# Mutating a nanobody against Atl1

The target is the alkylated DNA nucleotide flippase Atl1 from Frigoribacterium sp. CG_9.8, possibly a single domain of it. The binding site combines helices with neighbouring loops.

Target sequence: MLAVVEAIPPGRVVTYGDVAAAVGSHAARAVGQTLAHYGSELPWWRVIRASGHPAVDHESQALEQFRAESTPLIRSASGVFRVDLPAARWFP

Starting nanobody: EVQLQASGGGLVQAGGSLRLSCAASGSIDEDYIMAWYRQSPGKERELVAKSTAYRTDYADSVKGRFTISNDAAKNTVDLQMNSLKPEDTAVYYCNALDLERGFFGRGGADVWGQGTQVTVSS

Numbering runs sequentially along each chain, without an antibody scheme. The target's helices present Tyr16, Ala21, Ser25 and Arg29, and its loops present Leu35, Arg49 and Val56. All structures and binding outcomes here are computed, not measured.

Each design mutates the current lead, initially the starting nanobody, and is compared with it. Mutations carry forward only when a design takes the lead.

## Y54W, L99Y, F103Y and G105R

What happens when these CDR2 and CDR3 positions all grow?

Prediction: The design ranks far lower, with no reliable pose. In the lead, binder Leu99 and Phe103 both rest against target Tyr16. Larger, more polar rings may fit poorly there, but no single mutation can be blamed.

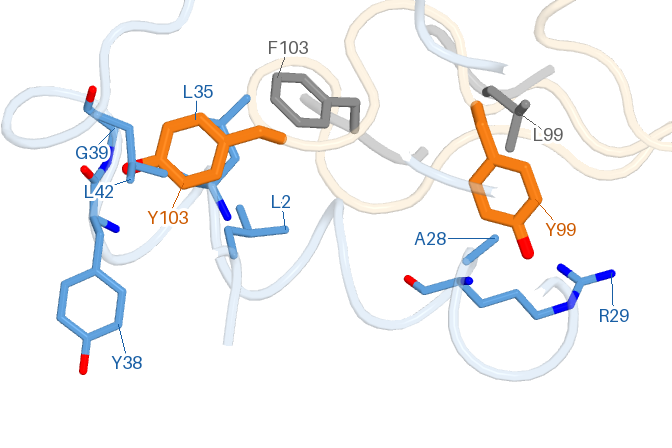
F103Y and L99Y overlaid on the lead's pose near target Ala28, Arg29 and Leu35, with old side chains gray, new ones orange and target residues blue. The close-ups each come from a single predicted structure, whose polar contacts are dashed; some don't hold up in repeat predictions, and the text doesn't count them.

## F103W

How does tryptophan compare with phenylalanine at this CDR3 position?

Prediction: It is predicted to bind better, and F103W carries forward. The ring keeps target Tyr16, Leu35 and Val47, while exchanging Val5 and Val31 for Gly39, Leu42 and Trp44. The broader indole probably fills this hydrophobic surface more completely.

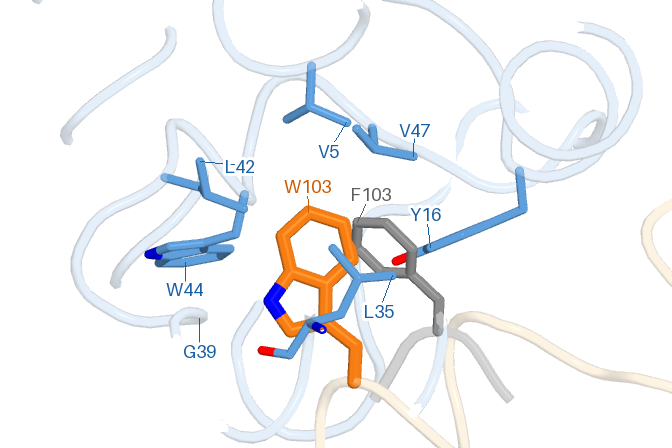
F103W among target Tyr16, Leu35, Leu42, Trp44 and Val47.

## D31Q and G102L

What follows from a neutral amide in CDR1 and a leucine in CDR3?

Prediction: This pair ranks lower. Binder Asp31 forms a salt bridge with target Arg49 and a hydrogen bond to the Ala50 backbone; glutamine keeps only its packing against Tyr16. Binder Asp29 and Asp98 also lose Arg49. These losses may outweigh the new leucine's contact with target Arg29 and Gly32.

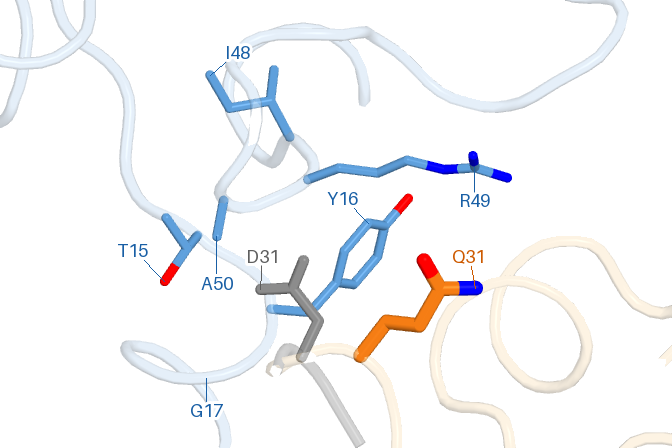
D31Q beside target Tyr16, Arg49 and Ala50.

## G102E and F104R

How does CDR3 fare with a new acid and a new base?

Prediction: The design is predicted to bind far better and becomes the current lead, in a shifted pose. Binder Phe104 lies against target Trp44, Ala55 and His58. Arginine instead hydrogen-bonds to Tyr16 and the backbones of Leu35, Trp44 and Val47, a good match for its donor-rich tip. Binder Glu102, like the glycine before it, only grazes the target. The contacts point toward arginine, although neither mutation is tested alone.

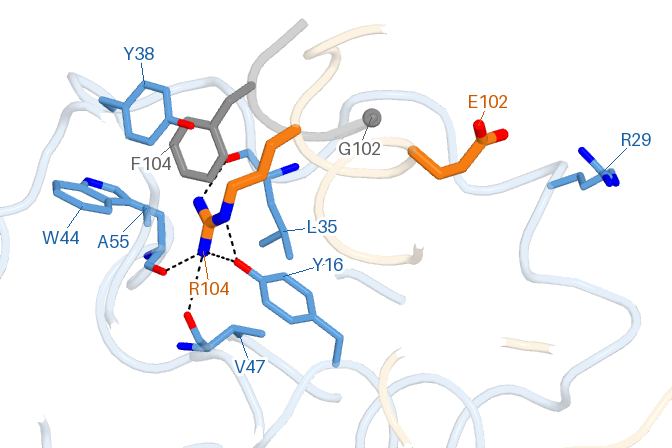
F104R and G102E with target Tyr16, Arg29, Leu35, Trp44 and Val47.

## G105R

What does arginine do in place of this CDR3 glycine?

Prediction: It ranks lower. The glycine skims target Gln33, whereas arginine leans on Ala36 without finding a charged partner. Binder Trp103 loses its backbone hydrogen bond to target Leu35, suggesting that the loop accommodates the side chain awkwardly in this setting.

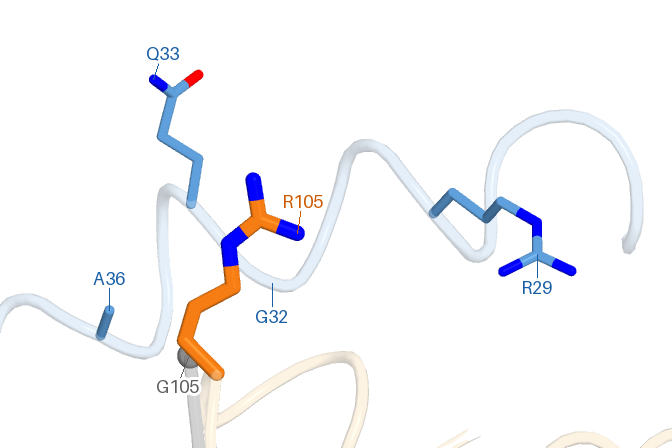
G105R near target Gln33 and Ala36.

## Y54R and G107S

What if CDR2 gains a charge and CDR3 gives up a glycine?

Prediction: Predicted binding is far worse, and no dependable pose emerges. Binder Tyr54 covers target Ala21, while Gly107 has no lasting contact. Replacing a ring with a charge on that nonpolar spot is a plausible cost.

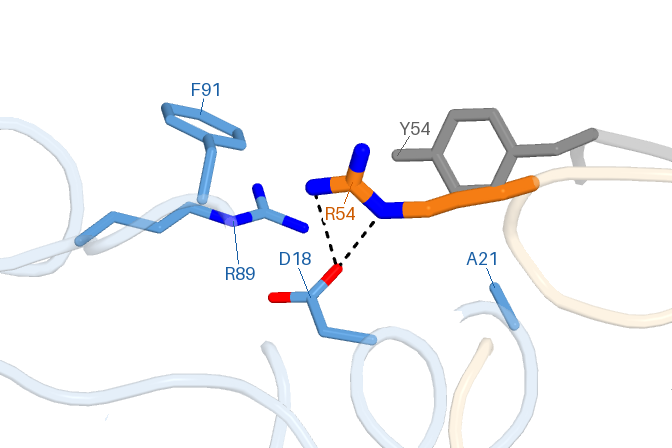
Y54R near target Asp18, Ala21 and Arg89.

## L99F

How does an aromatic ring compare with this CDR3 leucine?

Prediction: Phenylalanine ranks far lower and yields no trustworthy pose. Binder Leu99 sits against target Tyr16. Both side chains are hydrophobic, so shape is the likelier problem.

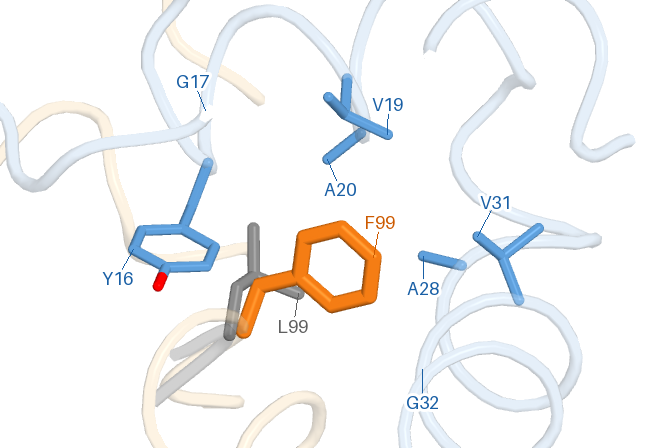
L99F near target Tyr16, Ala20 and Ala28.

## Y54F, G105R, G107S and A109G

What comes of removing a CDR2 hydroxyl while altering three small CDR3 residues?

Prediction: The combination ranks higher and takes the lead with all four mutations. Binder Phe54 covers target Ala21 just as tyrosine does. Binder Arg105 now forms a salt bridge with target Asp57, lies against Val56 and hydrogen-bonds through its backbone to Gln33.

Binder positions 107 and 109 stay off the target before and after. Since G105R alone ranks lower, they may help by reshaping the loop, but the credit belongs to the set.

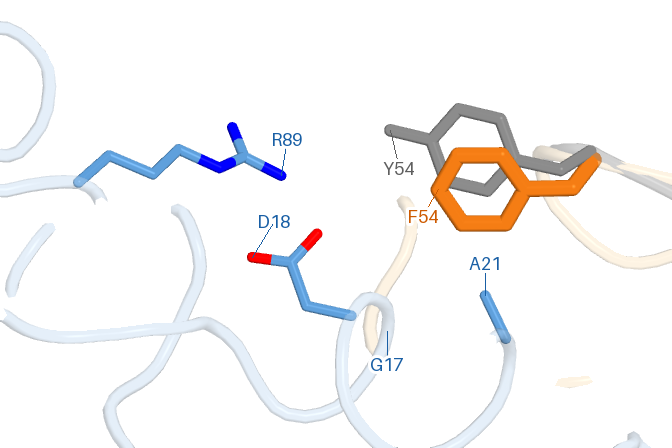
Y54F beside target Asp18, Ala21 and Arg89.

## E102Y

What happens when a lightly engaged CDR3 glutamate becomes tyrosine?

Prediction: The design is predicted to bind worse. Tyrosine makes closer contact, packing against target Arg29 and hydrogen-bonding to its backbone. However, binder Lys50 and Asp57 lose their hydrogen bonds to target Ser25, so the local gain may come at CDR2's expense.

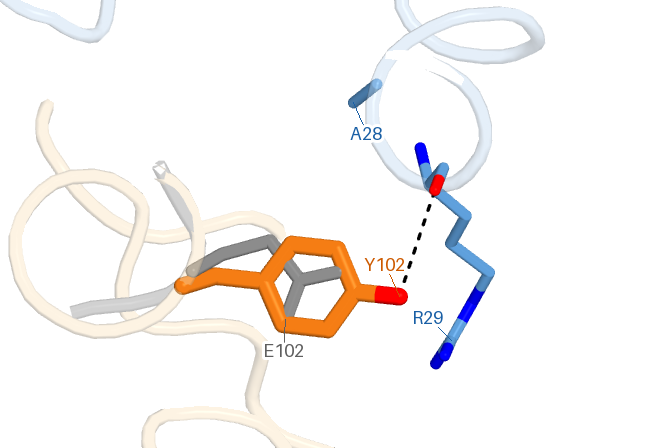
E102Y beside target Ala28 and Arg29.

## Y32F, I33F, D98L and R106K

How do phenylalanines in CDR1 combine with leucine and lysine in CDR3?

Prediction: They rank far lower, leaving the pose uncertain. In the lead, binder Tyr32 brushes target Arg49, Ile33 contacts Ser25, and Arg106 contacts Gln33. Binder Asp98 pairs with target Arg49; leucine cannot form that salt bridge, which is one possible cause.

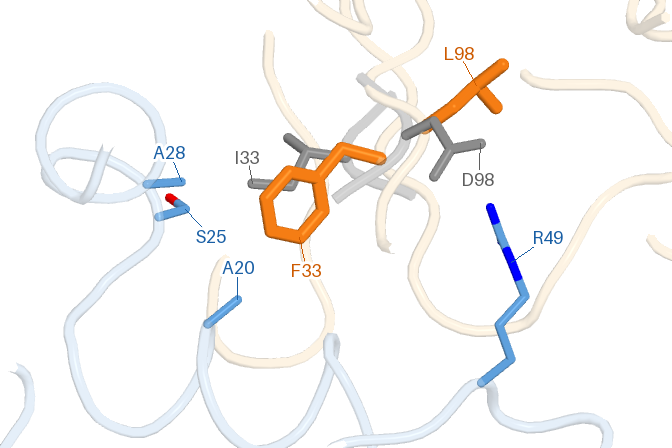
I33F and D98L overlaid on the lead's pose near target Ser25 and Arg49.

## L99M

How does flexible methionine compare with leucine?

Prediction: It is predicted to bind far worse. Methionine retains target Tyr16 and adds Ala20, but binder Asp31 loses its hydrogen bonds to the target's Tyr16 and Gly17 backbone. Changing leucine's shape seems to disturb the nearby CDR1 fit.

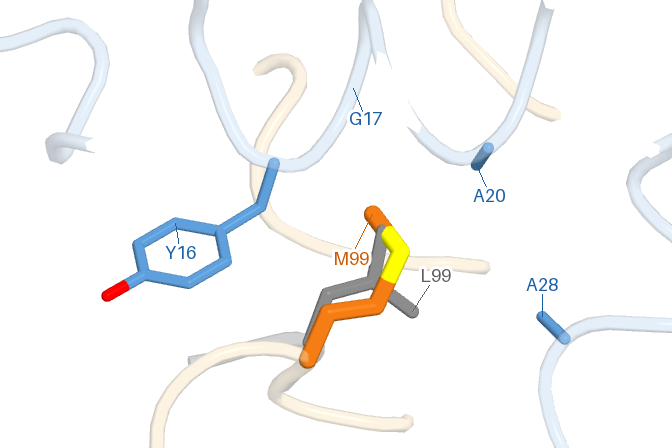
L99M near target Tyr16, Gly17 and Ala20.

## D31N and D98E

What is the effect of making one aspartate neutral and another longer?

Prediction: The design ranks far lower, without a settled pose. Binder Asp31 hydrogen-bonds to the backbone of target Tyr16, Gly17 and Ala50, and asparagine offers a different acceptor pattern. Glutamate keeps the charge of binder Asp98 but changes its reach toward target Arg49. Either change could matter.

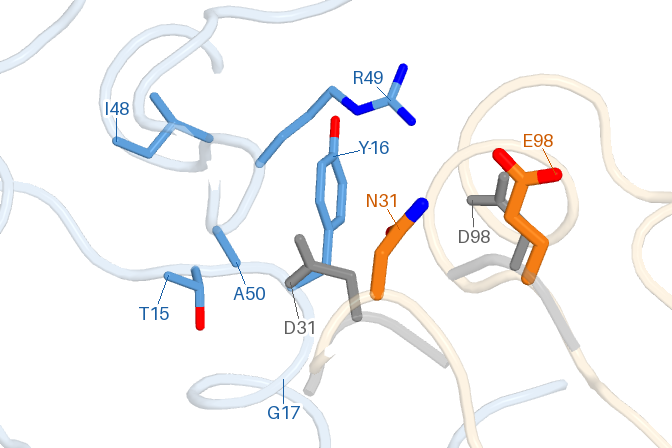
D31N and D98E around target Tyr16, Gly17, Arg49 and Ala50.

## D110S

What happens when this late CDR3 aspartate becomes serine?

Prediction: Serine ranks lower. The salt bridge from binder Asp110 to target Arg29 disappears with no steady replacement, and CDR2 loses its hydrogen bonds to target Ser25. The charge pair probably helps hold this side of the interface.

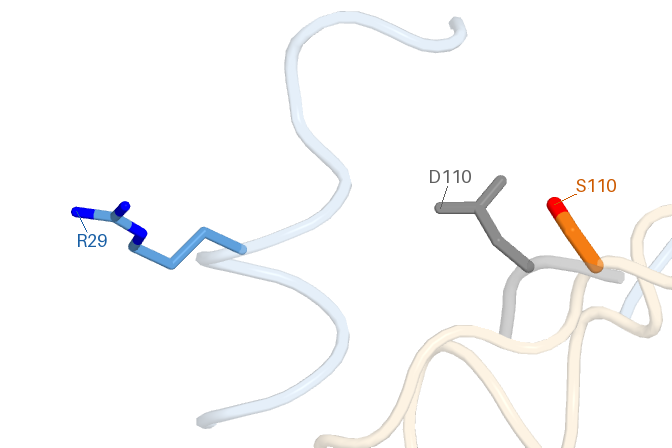
D110S beside target Arg29.

## E30D, F54W, R104W and D110N

How do two tryptophans fare alongside changes to two acids?

Prediction: This design is predicted to bind far worse. Shortening binder Glu30 forfeits its hydrogen bond to target Thr15 and salt bridge to Arg89, while Asn110 only brushes target Arg29. Binder Trp104 keeps the hydrogen bond to target Tyr16 but loses arginine's bonds to the backbone. Binder Trp54 gains a hydrogen bond to target Asp18, apparently too little to compensate.

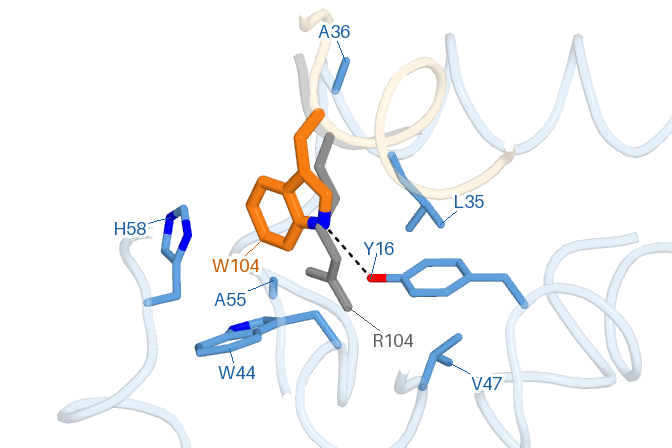
R104W among target Tyr16, Leu35, Trp44, Val47 and His58.

## L99I

What changes when leucine gives way to its isomer?

Prediction: Isoleucine ranks far lower. It still contacts target Tyr16, but binder Lys50 and Asp57 release target Ser25. Branching nearer the backbone may alter how the nanobody sits, although the contacts do not fully explain so large a drop.

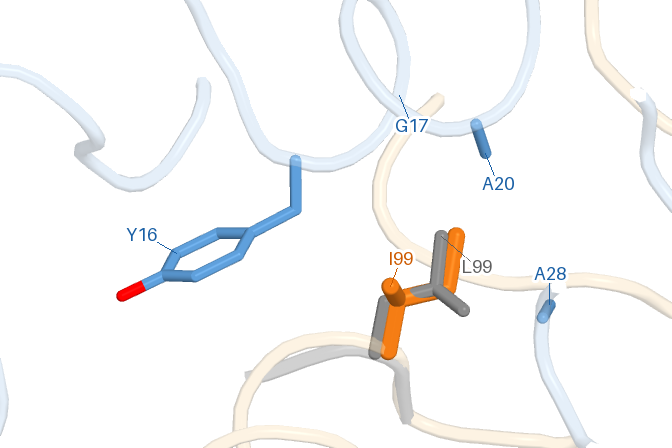
L99I near target Tyr16, Ala20 and Ala28.

## D31Q and D110Y

What follows when larger, neutral residues replace aspartates in CDR1 and CDR3?

Prediction: Binding is predicted to be far worse, with no convincing pose. Glutamine changes the binder side chain that grips the target backbone at Tyr16 and Gly17, and tyrosine cannot make a salt bridge with target Arg29. Both anchors are plausibly compromised.

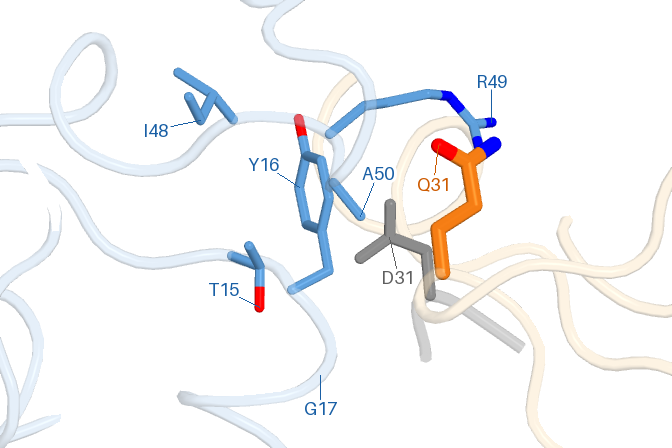
D31Q overlaid on the lead's pose near target Tyr16, Gly17 and Ala50.

## E30D, F54W, R104W and R105G

How do the shorter acid and the tryptophans fare with glycine restored at 105?

Prediction: The design ranks far lower and its pose moves. Binder Trp104 rests on target Trp44, Ala55 and His58 without arginine's hydrogen bonds, and Gly105 gives up the salt bridge to target Asp57. Binder Asp30 lacks glutamate's links to target Thr15 and Arg89, while Trp54 again bonds to target Asp18. The lost polar contacts probably dominate.

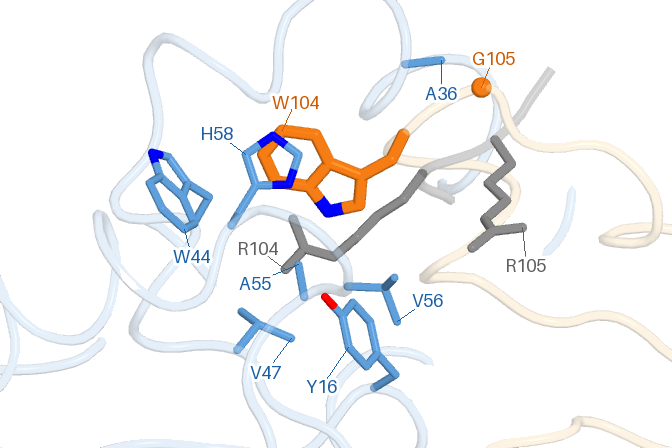
R104W and R105G near target Tyr16, Trp44, Val56 and His58.

## D31F, K50T, L99F and D110E

What results from mutating contact residues across all three CDRs?

Prediction: The combination ranks far lower and has no reliable pose. L99F does the same alone. In addition, phenylalanine cannot make the side-chain hydrogen bonds of binder Asp31, threonine shortens the reach to target Ser25, and glutamate lengthens the acid facing target Arg29.

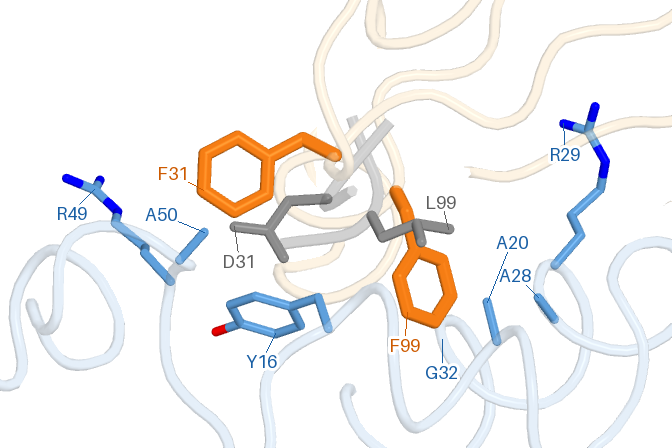
D31F and L99F overlaid on the lead's pose near target Tyr16, Ala20 and Arg49.

## What this target wants from a binder

The best design carries Y54F, G102E, F103W, F104R, G105R, G107S and A109G. It is predicted to bind far better than the starting nanobody, with a confidently modelled interface.

Final sequence: EVQLQASGGGLVQAGGSLRLSCAASGSIDEDYIMAWYRQSPGKERELVAKSTAFRTDYADSVKGRFTISNDAAKNTVDLQMNSLKPEDTAVYYCNALDLEREWRRRSGGDVWGQGTQVTVSS

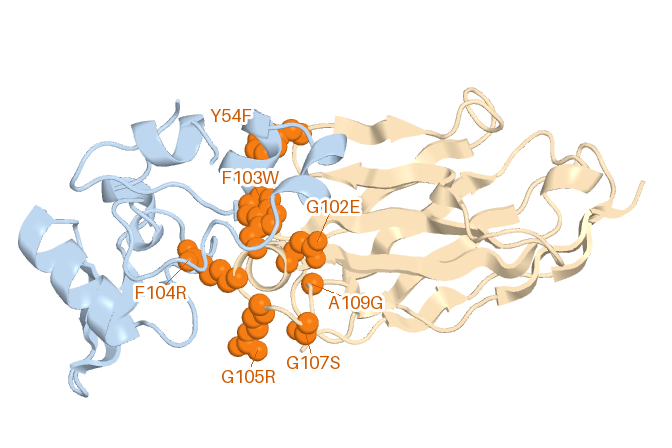
The final complex, with the target pale blue, the binder pale orange and side chains that differ from the start as orange spheres.

The predictions favor a CDR3 core gathered around target Tyr16. Binder position 99 needs leucine's particular shape, as phenylalanine, methionine and isoleucine each rank far lower. Position 103 suits tryptophan, whose final contacts include target Val19, Val31 and Leu35. Position 104 appears to suit arginine, which donates hydrogen bonds to the target backbone.

Around that core, the favored design pairs charges: binder Asp98 and Glu100 with target Arg49, Asp110 with target Arg29, and Glu30 with target Arg89. Binder Arg105 pairs with target Asp57, but ranks higher only alongside Y54F, G107S and A109G. Binder Asp31 holds the target backbone, Phe54 covers target Ala21, and binder Lys50 and Asp57 secure target Ser25.

The predictions argue against removing the charge at binder position 110 or placing tyrosine at 102 and, with evidence only from combined mutations, against replacing Asp31, Asp98 or Arg104. They also caution against accepting extra local packing when it costs hydrogen bonds elsewhere.